Engineer: What is the target, and where does the binder sit?

Analyst: It is an ATP-dependent zinc protease from Alteromonadales, possibly just one domain. The binder, a nanobody, is modelled against strands, loops and a short helical stretch, where hydrophobic side chains lie among charged ones.

Engineer: The target sequence is: MTQKKIVGAVEWCDLPALFITDLNVRVDTGAATSSLHVDNIEEIEVDEELWISFDIHPDIYNVDKVVRSKAKVEGQKRVKSSTATREKRYVIVTPIIMDGVEWEIQLTLTDRSEMTYMMLLGREAMSGRFIVDPEHDFLLTSKD

The starting nanobody is: EVQLVESGGGLVQAGGSLRLSCVASGIILDEDGTAWYRQPPGNERDWVATIGPGKKYEADSVKGRFTVSRDNAKNTLYLQMNSLEPEDTATYYCWDLDNVIWGQGTLVTVSS

Predicted starting complex, target first:
């Protein structure tokens, strides 16, 4: 039996294949899949496969910090918004690290400029791993 | 023209060690991120290790056995592989933020 760890409403993560460290992630039990806010998505070709490049703003307090990353497209999905706008969203699969534990998650790339946190951790990523305590932040990490 | 050239692969018995090298030309290896991937026979490429801004990361499947490092003077990325297991058999590739082409890779075969 696997003992689930307790996480707060916000935690730290790393996305090492996207070259992002020390990213705040909002734990979101209302979302089926995880999402990451990105800008400037461009389709590119790597070895005749569809990839995308995109900009990530990992530090909301340092707007000049931008990381441009690339990932293979694993899926696309149509997203309905409250404004009835249709958006094409790319899905990637990438390792996440939280509290020194690494696993693969599905990550939908989205334009969510009104959010405080660039990344939301959804139920797919949490399944079998976490129980959420919404009264606290940063329960999982042991960082100083 | 950016070129990443992997070397150091070979046949090794389980428990053995190898050191892979990746020499870059046309770019200076980005201190913010260079990575190793591997592609097992008949499977997709998987992330293995990243050396990035101020930190190193290894996949849990290789943590404690593989160590990523970089020699900036030689513009070279390394992967030290110890305690090799048959499941580590794959073609190993390096990857950088600026490249859009995979190189030839270097084949590692671990016999049981």
């Amino acid at each position: 039996m696997t003992q689930k760890k307790i996480v707060g409403a916000v935690e730290w993560c790393d996305l090492p294949a996207l070259f992002i460290t020390d990213l705040n992630v909002r734990v979101d039990t209302g979302a089926a899949t995880s999402s990451l806010h990105v800008d400037n998505i461009e389709e590119i070709e790597v070895d005749e496969e569809l990839w995308i490049s995109f900009d990530i703003h990992p530090d909301i307090y340092n707007v000049d910090k931008v990381v441009r990353s690339k990932a293979k497209v694993e899926g696309q999905k149509r997203v309905k918004s409250s404004t009835a706008t249709r958006e094409k969203r790319y899905v990637i699969v990438t390792p996440i690290i939280m509290d020194g534990v690494e696993w693969e998650i599905q990550l939908t790339l989205t334009d969510r400029s009104e959010m405080t946190y660039m990344m939301l951790l959804g139920r797919e990523a949490m399944s079998g791993r976490f129980i959420v305590d919404p009264e606290h932040d940063f329960l999982l990490t042991s960082k100083d | 023209e950016v070129q990443l050239v992997e070397s150091g692969g070979g046949l090794v018995q389980a428990g053995g060690s190898l050191r892979l090298s990746c020499v870059a030309s046309g770019i200076i290896l980005d201190e913010d991120g260079t990575a190793w991937y591997r592609q097992p026979p008949g499977n997709e490429r998987d992330w293995v290790a990243t050396i990035g801004p101020g930190k190193k990361y290894e996949a849990d499947s290789v943590k404690g056995r593989f160590t990523v490092s970089r020699d900036n003077a030689k513009n070279t990325l390394y992967l030290q592989m110890n305690s090799l297991e048959p499941e580590d058999t794959a073609t190993y590739y390096c990857w950088d933020l600026d490249n859009v082409i995979w190189g030839q890779g270097t084949l590692v075969t671990v016999s049981s």

How should I read the comparisons?

Analyst: All structures and outcomes here come from computation rather than experiment. Each variant is compared with the parent, the best design up to that point. Numbering is sequential along each chain, with no antibody scheme.

Engineer: Would the Lys55Pro variant bind less well than the starting design?

Analyst: Yes, it is predicted to bind less well. Lys55, in the binder's CDR2 loop, forms a salt bridge with target Asp22. Proline rests against target Thr21 instead, which probably fails to make up for the lost charge pair.

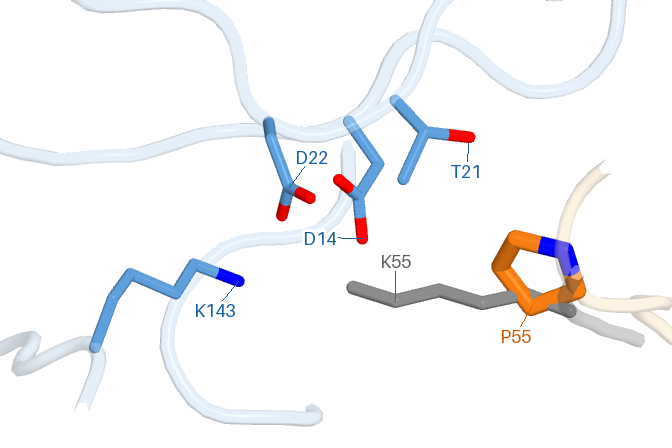
Lys55Pro, with the old side chain gray, the new one orange, and target Asp14, Thr21, Asp22 and Lys143 blue. Dashes in these pictures mark polar contacts in a single prediction; the discussion ignores those that don't recur across predictions.

Engineer: Is Tyr57Asp a gain or a loss for binding?

Analyst: A predicted loss. Tyr57, also in CDR2, lies against target Asp14, Pro16 and Ile97. Aspartate still touches the last two, but gives up the broad ring and puts a negative charge beside Asp14, where repulsion is likely.

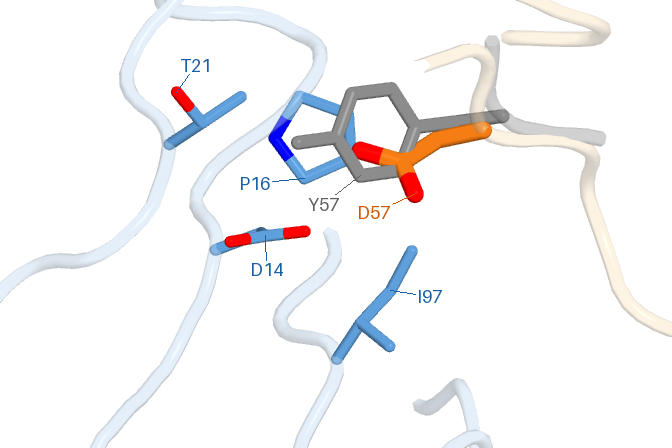
Tyr57Asp beside target Asp14, Pro16, Thr21 and Ile97.

Engineer: Assume Asp30Ser is introduced. Is binding predicted to drop?

Analyst: No, it is predicted to rise, and this variant becomes the parent. Neither residue at this CDR1 position keeps a lasting contact with the target, so contacts don't explain the gain. Shedding a negative charge may suit an acidic target, but that is conjecture.

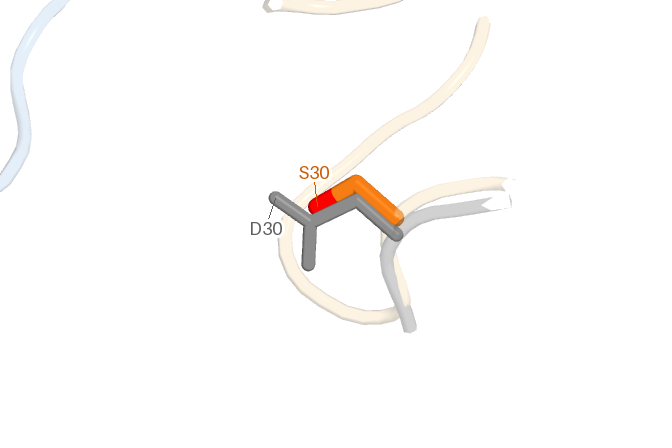
Asp30Ser, with no target residue near enough to be drawn.

Engineer: Rate Ala35Phe: helps, hurts, or neutral?

Analyst: It hurts predicted binding badly. Ala35 in CDR1 sits against target Phe19. Phenylalanine meets target Ala17 instead, while binder Thr50 loses its packing against target Pro16, and binder Trp47 against target Glu102. The ring probably needs more room than this spot offers, displacing its neighbours.

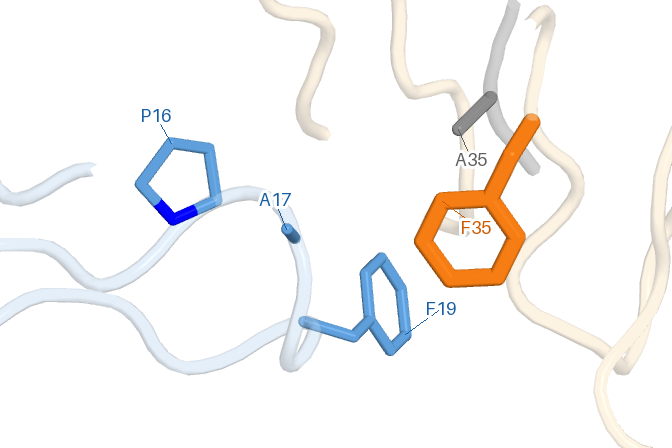
Ala35Phe with target Pro16, Ala17 and Phe19.

Engineer: If Tyr57Asn goes in, what happens to binding?

Analyst: It is expected to decrease. In this parent, Tyr57 covers target Asp14, Pro16, Thr21 and Ile97, whereas asparagine reaches only Pro16 and Ile97. Since asparagine is neutral, reduced coverage seems costly even without charge repulsion.

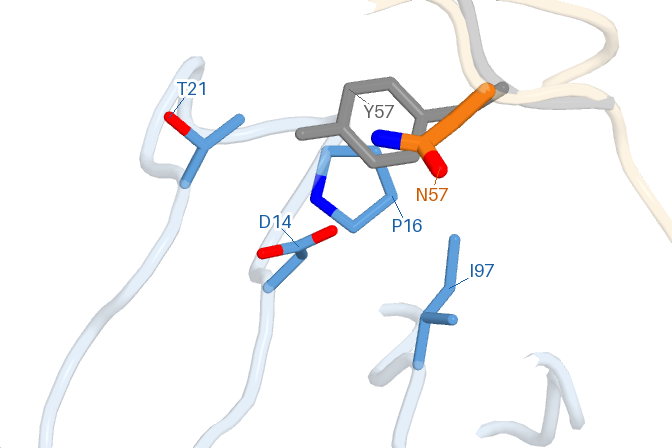
Tyr57Asn near target Asp14, Pro16, Thr21 and Ile97.

Engineer: Would the Leu97Tyr variant bind less well than the parent?

Analyst: Yes, far less well, by prediction. Leu97 in CDR3 leans on target Phe19, and its backbone hydrogen-bonds to target Lys70. The variant cannot be placed reliably on the target, so its contacts are unknown. Tyrosine may simply be too bulky here.

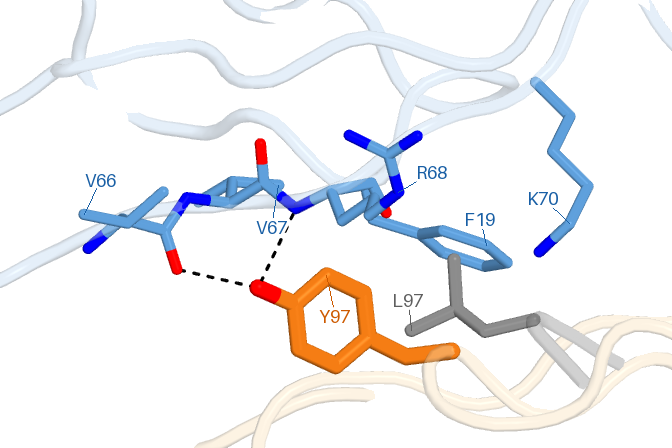
Leu97Tyr with target Phe19, Val66, Val67, Arg68 and Lys70.

Engineer: In your view, is Tyr57Gln a gain or a loss?

Analyst: Seemingly neither; predicted binding is about level, so the parent stays. Glutamine loses the ring's contact with target Thr21, but still lies against Asp14, Pro16 and Ile97 and adds a hydrogen bond to Asp14. Being longer than asparagine plausibly lets it span the patch.

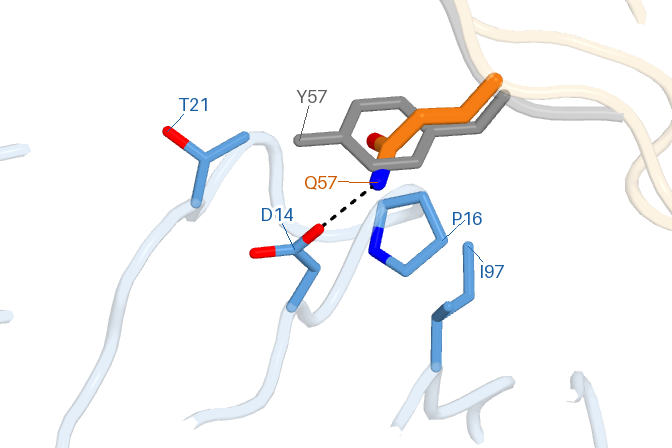
Tyr57Gln beside target Asp14, Pro16, Thr21 and Ile97.

Engineer: Suppose Asn99Asp is made. Does predicted binding drop?

Analyst: Yes, it is predicted to drop sharply. Either residue at this CDR3 position hydrogen-bonds to target Lys70 through its own backbone. Elsewhere, binder Lys63 loses a hydrogen bond to target Gly100, though framework salt bridges appear. The contacts don't readily explain so large a loss; extra negative charge facing an acidic target might contribute.

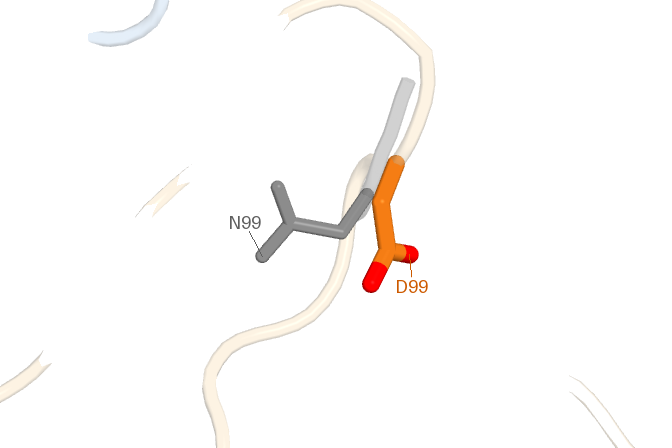
Asn99Asp, with the old binder laid onto the new pose and no target residue close enough to draw.

Engineer: Does Tyr57Ile help, hurt, or make no difference?

Analyst: It hurts, according to the prediction. Isoleucine keeps contact with target Asp14 and Pro16 but misses Thr21 and Ile97. Hydrophobicity alone seems insufficient, as a short, branched side chain cannot spread across this surface like a ring.

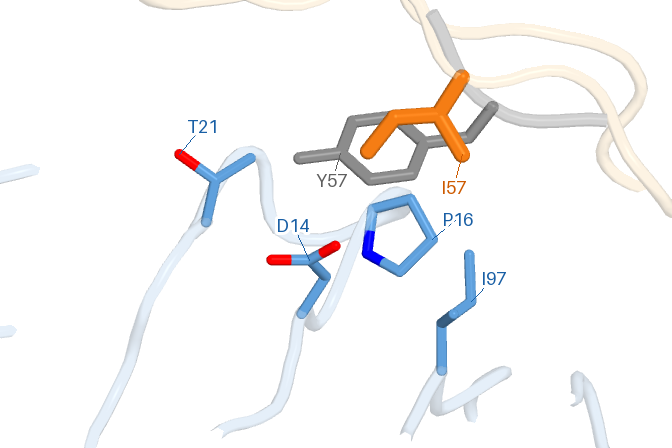
Tyr57Ile with target Asp14, Pro16, Thr21 and Ile97.

Engineer: What happens to binding with Lys55Arg?

Analyst: Computed binding stays put, and the swap is not kept. The parent's Lys55 forms salt bridges with both Asp14 and Asp22 of the target. Arginine preserves both and adds contact with target Thr21, suggesting that either long, positive side chain serves.

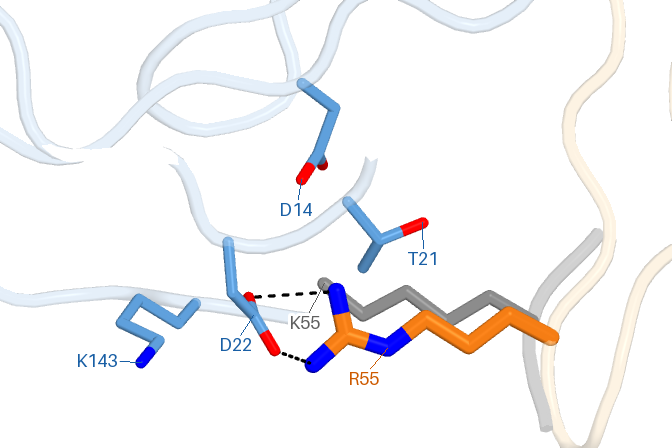
Lys55Arg among target Asp14, Thr21, Asp22 and Lys143.

Engineer: Would Lys55Ser weaken binding relative to the parent?

Analyst: Yes, the predicted weakening is large. Serine only grazes target Thr21, and both salt bridges vanish. Binder Asp60 and Lys63 also lose hydrogen bonds to the target's backbone. Together with proline and arginine, this points to a need for positive charge that reaches the aspartates.

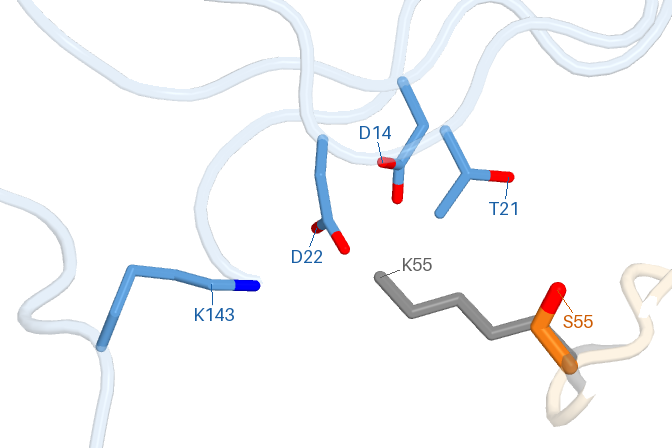
Lys55Ser among target Asp14, Thr21, Asp22 and Lys143.

Engineer: Is Val100Lys a gain or a loss?

Analyst: A large predicted loss. Val100 in CDR3 only brushes target Glu45, Val46 and Asp47. Lysine might look suited to those acids, yet the variant has no trustworthy modelled placement, so the cause remains unclear. Nearby opposite charge evidently guarantees nothing.

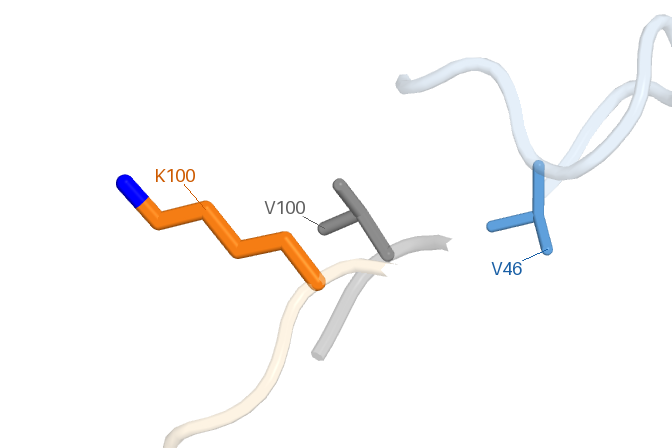
Val100Lys near target Val46, with the variant laid onto the parent's pose.

Engineer: Assume Thr50Val is introduced. Is binding expected to fall?

Analyst: Yes, it is expected to fall steeply. Thr50 in CDR2 nestles against target Pro16 and Phe19 and hydrogen-bonds to the backbone of Pro16. Valine has nearly the same shape and keeps the packing, but lacks the hydroxyl. That missing bond is the likely cause, although several framework contacts also shift.

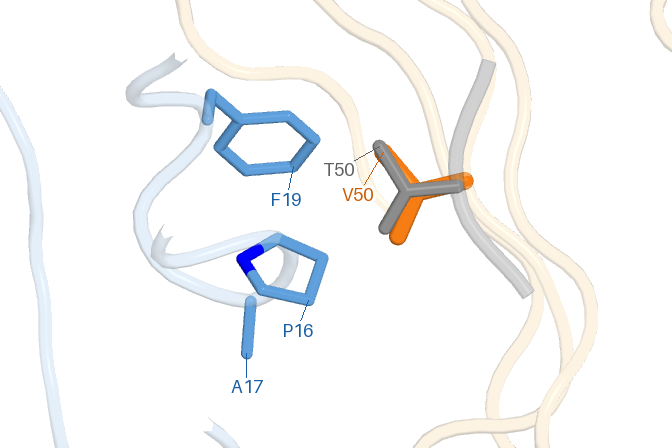
Thr50Val beside target Pro16, Ala17 and Phe19.

Engineer: How does Thr50Met rate: helpful, harmful, or neutral?

Analyst: Very harmful to predicted binding. No dependable arrangement of the complex emerges, so there are no new contacts to read. Methionine cannot donate threonine's hydrogen bond to target Pro16, and its length may also crowd the site.

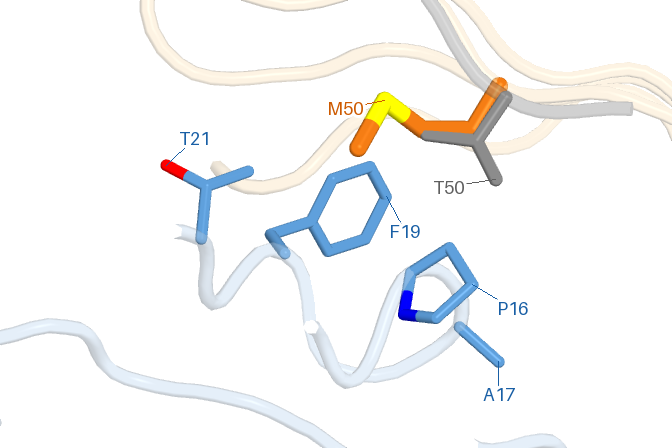
Thr50Met with target Pro16, Ala17, Phe19 and Thr21.

Engineer: If Tyr57Phe is introduced, what happens?

Analyst: Predicted binding increases, and this becomes the parent, with Asp30Ser retained. Phenylalanine covers target Asp14, Pro16, Thr21 and Ile97, just as tyrosine does. Nearby, Thr21 gains a hydrogen bond from the backbone of binder Pro53 and contact with binder Lys55. Dropping the hydroxyl while keeping the ring may let CDR2 settle more snugly.

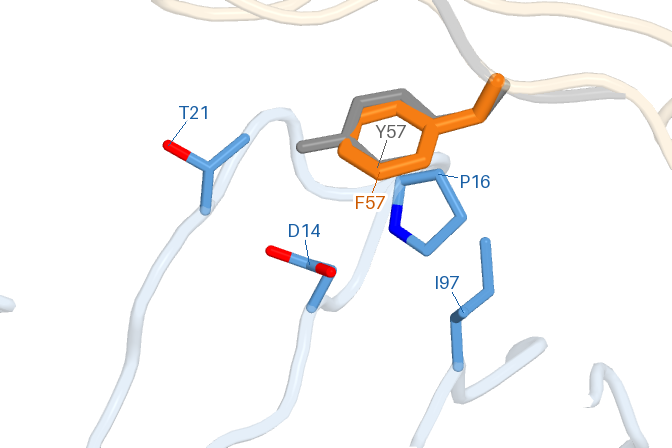
Tyr57Phe against target Asp14, Pro16, Thr21 and Ile97.

Engineer: Would the Leu97Asn variant bind less well than that parent?

Analyst: No, it is predicted to bind better, and the swap is kept. Asparagine retains leucine's contact with target Phe19 and its backbone bond to target Lys70, while its side chain adds hydrogen bonds to the backbone of target Arg68 and Lys70. Binder Trp95 also gains contact with target Val46. A compact amide seems to fit where tyrosine may not, pairing with the strand's available backbone groups.

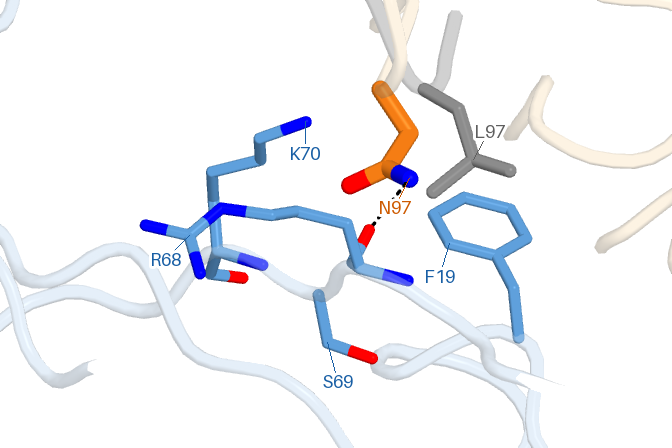
Leu97Asn beside target Phe19, Arg68, Ser69 and Lys70.

Engineer: Which design comes out best overall?

Analyst: The one carrying Asp30Ser, Tyr57Phe and Leu97Asn. It is predicted to bind far better than the start, with a confidently modelled interface. Its sequence is: EVQLVESGGGLVQAGGSLRLSCVASGIILSEDGTAWYRQPPGNERDWVATIGPGKKFEADSVKGRFTVSRDNAKNTLYLQMNSLEPEDTATYYCWDNDNVIWGQGTLVTVSS

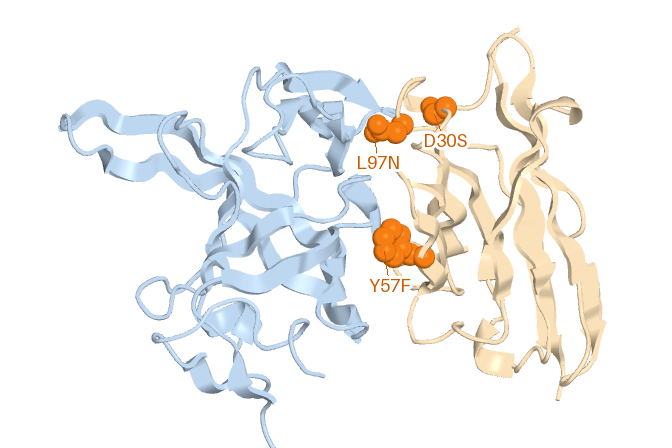
The whole final complex, with the target pale blue, the binder pale orange, and the side chains from Asp30Ser, Tyr57Phe and Leu97Asn as orange spheres.

Engineer: What does this target want from a binder?

Analyst: The predictions favor close packing around target Pro16 and Phe19, supported by well-placed polar groups. On the binder, that means a small residue at 35, threonine at 50 to bond with the backbone of target Pro16, and asparagine at 97 to bond with the backbone of target Arg68 and Lys70. They favor lysine or arginine at 55, facing target Asp14 and Asp22, and broad coverage at 57, where phenylalanine leads and tyrosine and glutamine follow. Binder Trp47, Trp95 and Trp102 supply further packing, and Asp60 hydrogen-bonds to target Glu102, though no swap tests these.

The predictions argue against large side chains at binder positions 35, 50 and 97, removing the hydroxyl at 50 or the charge at 55, short side chains at 57, and lysine at 100. They also disfavor aspartate at 30, 57 and 99, which suggests caution with negative charge, even away from direct contact.